Refining a minibinder against a mycobacterial ANTAR domain protein

A phenylalanine sits among the helices of this binding site, offering an aromatic ring in a hydrophobic patch bordered by charged residues and a glycine-rich loop. It belongs to the target, an ANTAR domain-containing protein from Mycobacteriaceae. All structures and binding outcomes described here were computed rather than measured.

Target sequence: MSKAGRGADPTSRRIIDMAIGVLIGWRGCSEREAFDEIAGAVRETGIGIGSIAGALVDLASGVEQSAPHHRAQALRVWADAIPGRPAPLTTPSS

Starting 70-residue minibinder: SEEEEIRRIVEEARRRFPGSPGALRKELLLPVLERAENPEEAEIVREWILRAAREEARRRRRARGGAAAQ

The predicted pose of the binder on its target:
């Protein structure tokens, strides 16, 4: 059932697709891998997929529209992916 | 309902194919679906769960007959 108040707002699908694109660019991974990573962030943070994706996009674009908590969680999750930041010690990729 | 059907797909995959990449992927997405903040988010997550189910079905078909066909 669609919400009447924001039924014309394309932000959820747009922002999630943008976040996928960000991760593809940062990690060189597949679309599927990028989506799974966003989904993992939802599970770890409890933040909805649109909100955490928006925080990721904000990090990539240098915009600070997200709530401070959402931004802090996105930074924690993706610190190793952001270009020019030190990678965390745990790296499952080679 | 669509949500109940998706949950059944995920739990069946978990039970029948524990630890497989497809089962794990679908299991990971169920909590994401539960946290959807609007119907559009829920629909997006359901699309990805169904994609994972279709990919798993294709993988199983290939595993069963792919080597012989080559």
């Amino acid at each position: 059932m669609s919400k009447a108040g924001r039924g014309a707002d394309p932000t959820s699908r747009r922002i999630i697709d943008m976040a996928i694109g960000v991760l593809i660019g940062w990690r060189g991974c597949s679309e599927r891998e990028a989506f799974d990573e966003i989904a993992g962030a939802v599970r770890e943070t409890g933040i909805g997929i649109g909100s955490i994706a928006g925080a990721l996009v904000d990090l990539a674009s240098g915009v600070e529209q997200s709530a401070p908590h959402h931004r802090a969680q996105a930074l924690r999750v993706w610190a190793d992916a952001i270009p020019g930041r030190p990678a965390p010690l745990t790296t499952p990729s080679s | 309902s669509e949500e109940e059907e998706i949950r059944r797909i995920v739990e069946e995959a978990r039970r029948r194919f524990p630890g497989s990449p497809g089962a794990l992927r679908k299991e990971l997405l169920l909590p994401v679906l539960e946290r959807a903040e609007n119907p559009e988010e829920a629909e997006i997550v359901r699309e990805w769960i169904l994609r994972a189910a279709r990919e798993e079905a294709r993988r199983r078909r290939r595993a069963r007959g792919g080597a012989a066909a080559q």

Every swap was made in the binder, on the best design so far, called the baseline.

The first design combined R35P in helix 2 with R51Q in helix 3 and was predicted to bind far worse. Arg35 had lain against target Val42 and hydrogen-bonded to the Gly46 backbone, while Arg51 had formed a salt bridge with target Glu31. The variant could not be placed reliably. Proline may have distorted the helix, but the two effects could not be separated.

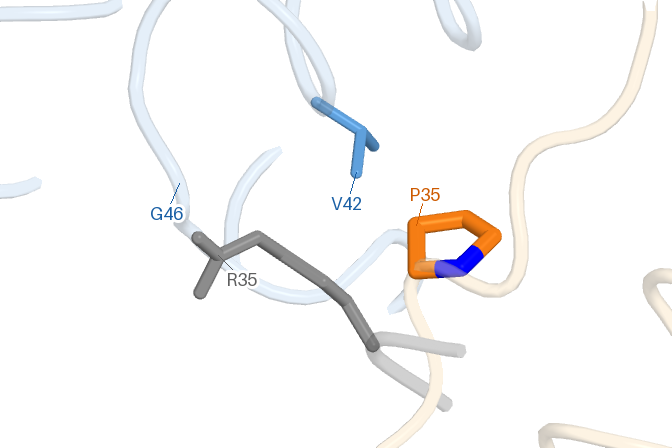
R35P overlaid on the earlier pose, with the old side chain gray, the new one orange, and target Val42 and Gly46 blue. Dashes in these pictures mark polar contacts in a single prediction; the description keeps to bonds found in a majority of the models.

R35M was expected to help and became the baseline. Methionine gave up the hydrogen bond but still rested against target Val42 and Gly46, suggesting that nonpolar contact mattered more here than charge.

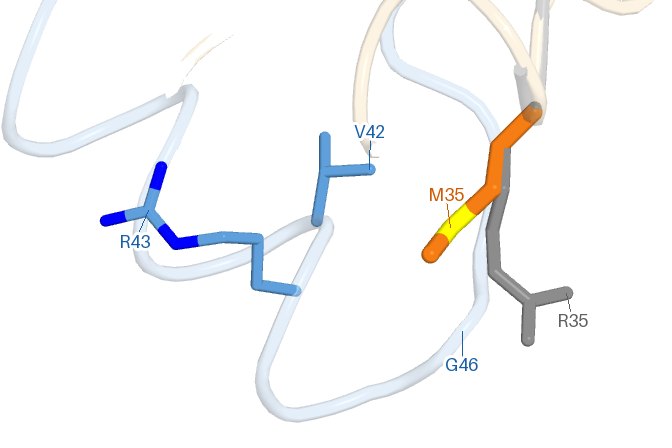
R35M beside target Val42, Arg43 and Gly46.

P31L, in helix 2, was predicted to weaken binding greatly. Leucine, like proline, only grazed target Arg43, but the binder shifted and its Leu28 lost both packing and a backbone hydrogen bond with that arginine. In this setting, the cost seemed to lie in the shift.

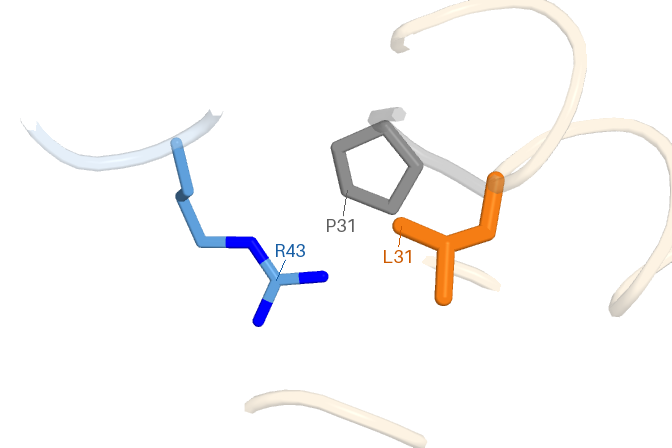
P31L beside target Arg43.

With M35N, the design was inferior by the score. The short, polar asparagine left target Val42 and Gly46 and merely brushed Gly48, probably lacking methionine's reach. Binder Leu28 and Val45 also lost their packing against target Arg43 and Ile49, respectively.

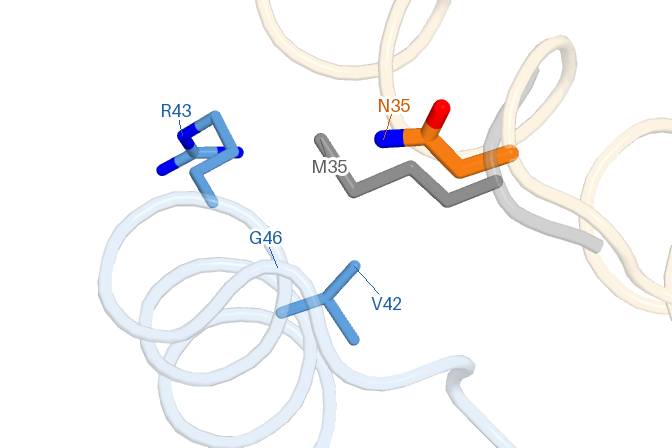
M35N near target Val42, Arg43 and Gly46.

The helix 3 swap E41L was expected to hurt badly. Glu41 had leaned on target Ile49 and hydrogen-bonded to the Gly50 backbone. A leucine side chain cannot make that bond, which may explain why no dependable complex emerged.

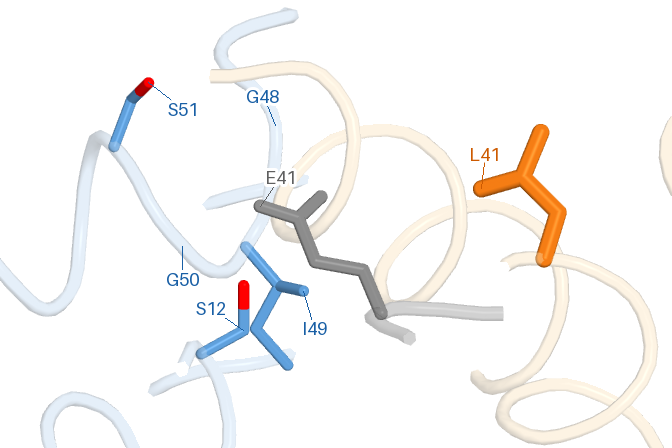
E41L overlaid on the earlier pose, near target Ser12, Ile49 and Gly50.

L29F, in helix 2, was predicted to bind worse. Leucine had fitted against target Phe35, whereas the new ring hardly met it, perhaps being too bulky to settle there. Binder Glu41 gained a hydrogen bond to target Ser12, but binder Leu28 lost its hold on target Arg43.

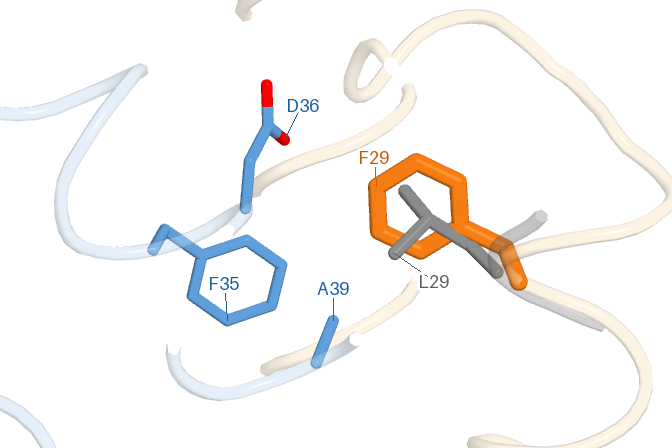
L29F beside target Phe35, Asp36 and Ala39.

Weaker binding was predicted for E40T, in helix 3. Threonine stayed against target Ser12 but lost glutamate's hydrogen bonds to the Ser12 and Arg13 backbone, presumably being too short. A new bond from binder Asn38 to Ser12 apparently did not compensate.

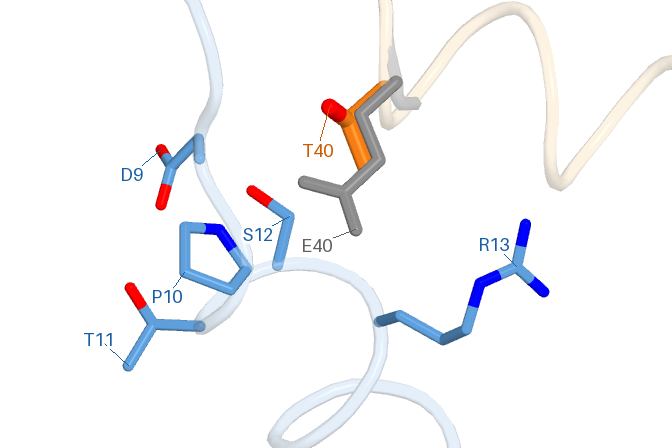
E40T near target Asp9, Ser12 and Arg13.

Pairing E41N with V45Y in helix 3 gave a design far inferior by the score. Both original residues had touched target Ile49, with Glu41 also bonding to Gly50, and the variant's position was uncertain. Crowding by tyrosine or loss of the carboxylate could have been responsible.

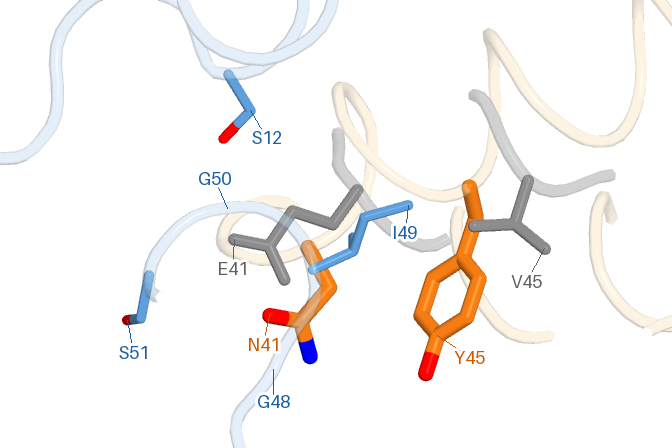
E41N and V45Y overlaid on the earlier pose, near target Ile49 and Gly50.

N38D, in the loop between helices 2 and 3, and E55D, in helix 3, together left predicted binding about the same and were not kept. Position 38 only skimmed target Ser12 either way. The shorter Asp55 lost the salt bridge to target Arg32, suggesting that it was dispensable or was offset by new packing of binder Arg25 against target Asp36.

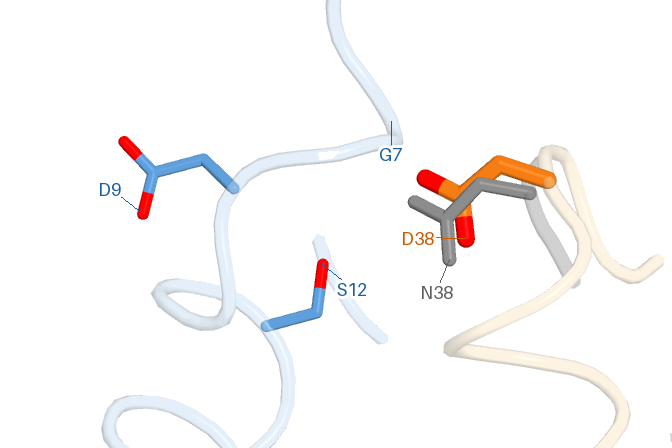
N38D near target Gly7, Asp9 and Ser12.

R25W in helix 2, made with W48Y in helix 3, was expected to hurt. Position 25 lost its salt bridge to target Asp36 and most of its contact with Arg32. Binder Trp48 had spanned target Ile20, Glu31, Arg32 and Phe35, but the smaller tyrosine reached only Phe35. Either loss could have mattered.

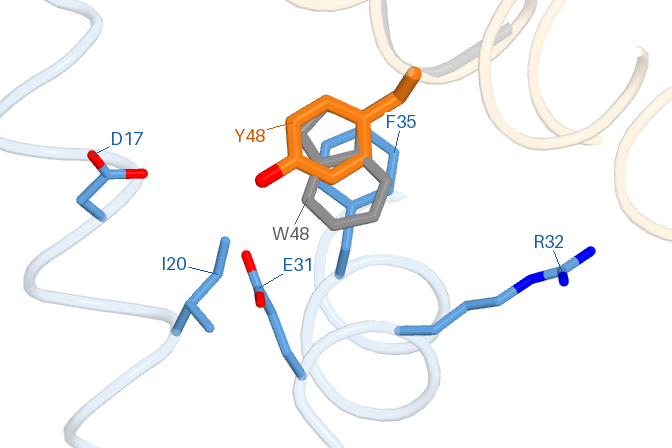
W48Y among target Ile20, Glu31, Arg32 and Phe35.

A design carrying R25F and the loop swap E37L was predicted to bind far worse. These nonpolar side chains could replace neither Arg25's salt bridge to target Asp36 nor Glu37's hydrogen bonds to target Ser51 and the Gly48 backbone. No trustworthy arrangement was found.

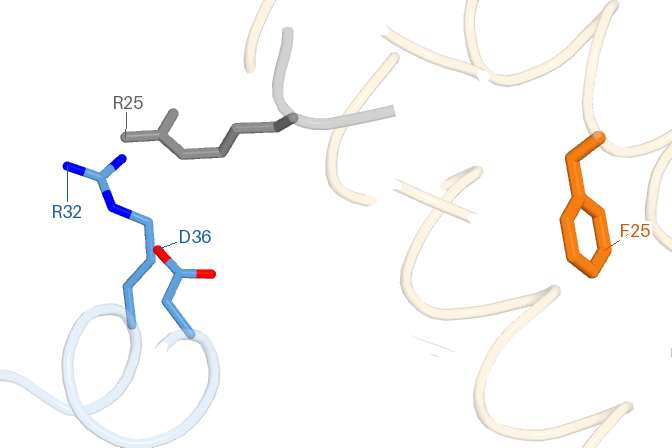
R25F overlaid on the earlier pose, beside target Arg32 and Asp36.

R60H, in helix 3, was superior by the score and joined R35M in the baseline. Neither arginine nor histidine touched the target steadily. Binder Arg25 gained packing against target Asp36, but the contacts did not clearly explain the result.

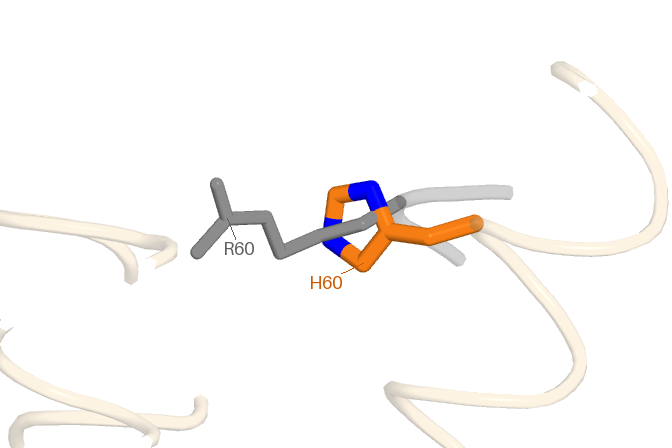
R60H, with no target residue close enough to draw.

E41D was predicted to weaken binding. Aspartate kept the contact with target Ile49 and the bond to Gly50, and added a hydrogen bond to Ser12. However, neighboring binder Glu40 traded its contacts with target Thr11 and Ser12 for one with Asp9, possibly a poor exchange on this baseline.

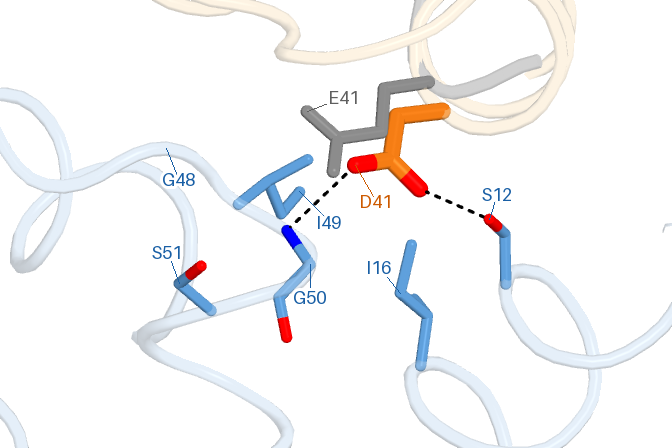
E41D near target Ser12, Ile49 and Gly50.

Much worse binding was predicted for M35I. Isoleucine still met target Val42 and Gly46, yet binder Val32 lost target Ile49, and binder Glu40 lost its bond to target Ser12. Branching close to the backbone may have changed how the helix sat, where flexible methionine could adapt.

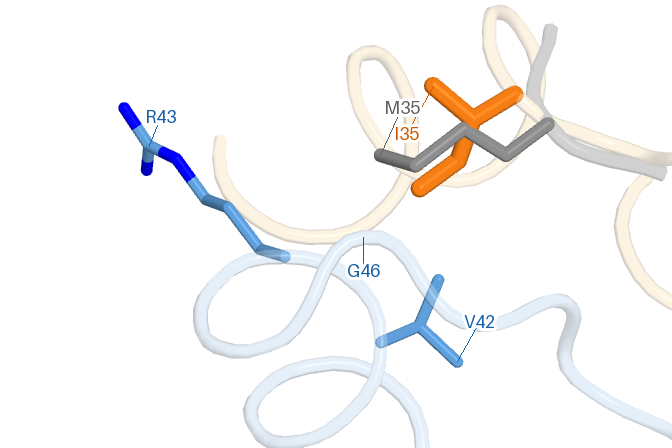
M35I beside target Val42, Arg43 and Gly46.

P31L and E41D together were predicted to strengthen binding greatly, and both entered the baseline. Leu31 lay against target Arg43 as proline had, while Asp41 again added a bond to target Ser12 and retained Ile49 and Gly50. Binder Leu28 gained packing against target Ala39 and Gly40, though it lost its backbone bond to Arg43. Each swap had been unfavorable alone, P31L on a baseline without R60H. Together they may have let the two helices settle in a way that neither allowed separately.

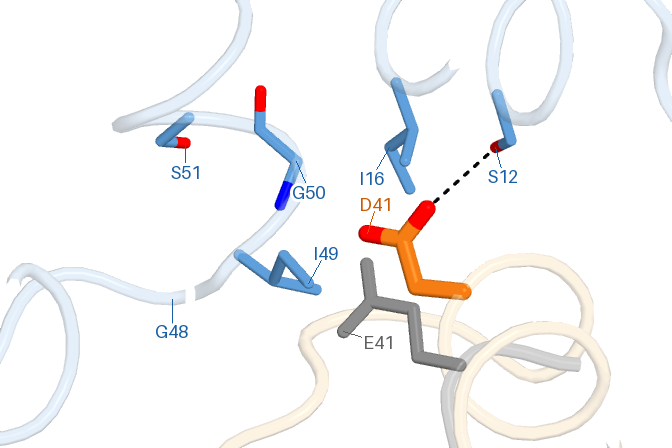
E41D in the paired design, near target Ser12, Ile49 and Gly50.

E37Y was expected to hurt severely. Glu37 had rested on target Gly48 and hydrogen-bonded to Ser51, and with tyrosine the binder had no well-defined placement. A carboxylate probably suits this junction of target loop and helix better than a bulky or nonpolar group.

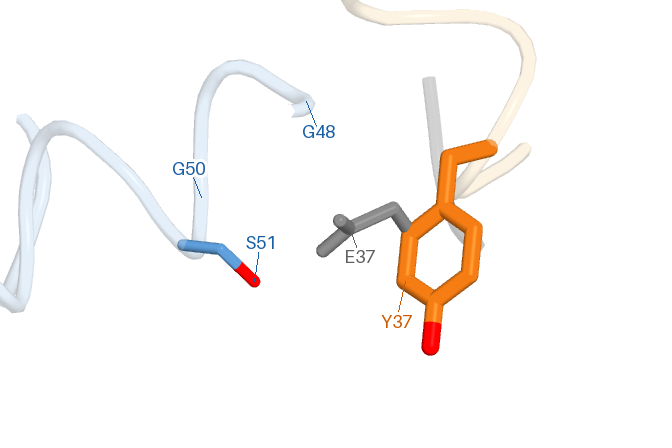
E37Y overlaid on the earlier pose, near target Gly48, Gly50 and Ser51.

The design with R25I and W48R was far inferior by the score. It removed both the salt bridge to target Asp36 and the ring covering Glu31, Arg32 and Phe35, and could not be positioned with confidence. Repulsion between the new arginine and target Arg32 may have contributed.

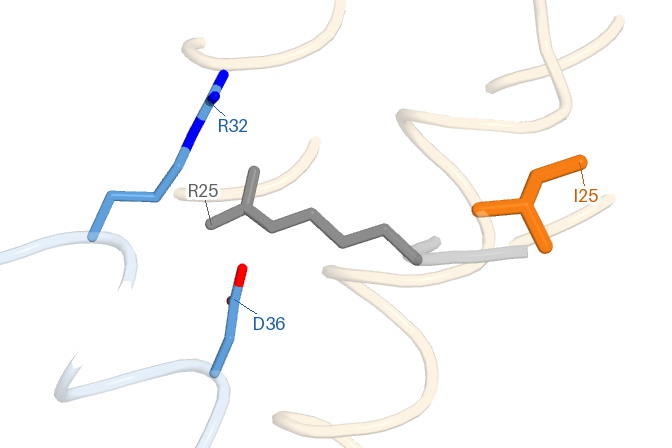
R25I overlaid on the earlier pose, beside target Arg32 and Asp36.

I44W with E55Y, both in helix 3, was predicted to bind much worse. Ile44 had nestled among target Ser12, Arg13 and Ile16, and Glu55 had paired with target Arg32. No reliable complex resulted. Since losing that salt bridge had been tolerated earlier, crowding by tryptophan was plausible, though it was not tested alone.

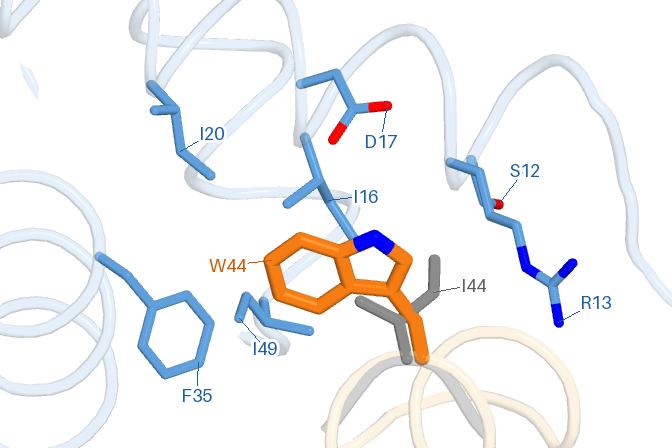
I44W overlaid on the earlier pose, among target Ser12, Arg13 and Ile16.

The best design overall carried P31L, R35M, E41D and R60H, and was predicted to bind far better than the start, with a confidently modelled interface.

Final sequence: SEEEEIRRIVEEARRRFPGSPGALRKELLLLVLEMAENPEDAEIVREWILRAAREEARRHRRARGGAAAQ

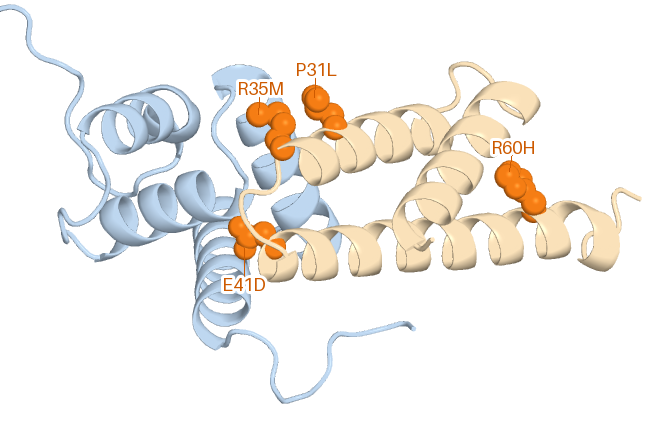
The final complex, with the target pale blue, the binder pale orange, and side chains that differ from the start as orange spheres.

For this target, the predictions favor a binder with a closely fitted hydrophobic center: Leu29 and Trp48 on target Phe35, Val32 and Val45 on target Ile49, Ile44 on target Ile16, and Leu28 on target Ala39, Gly40 and Arg43. At binder position 35 they favor a long, flexible, uncharged methionine against target Val42 and Gly46. Around that center they favor polar partners: Arg25 for target Asp36, Glu37 for target Ser51, a glutamate at position 40, and a carboxylate at 41 for the target's Gly50 backbone. Binder Asp41 and Leu31 were favored only as a pair, and His60 for no evident reason.

The predictions argue against asparagine or isoleucine at binder position 35, phenylalanine at 29, tyrosine at 37, threonine at 40 and leucine at 41. Less certainly, because the evidence came from paired swaps, they also discourage proline at 35, large rings at 44 or 45, and replacing Arg25 or Trp48.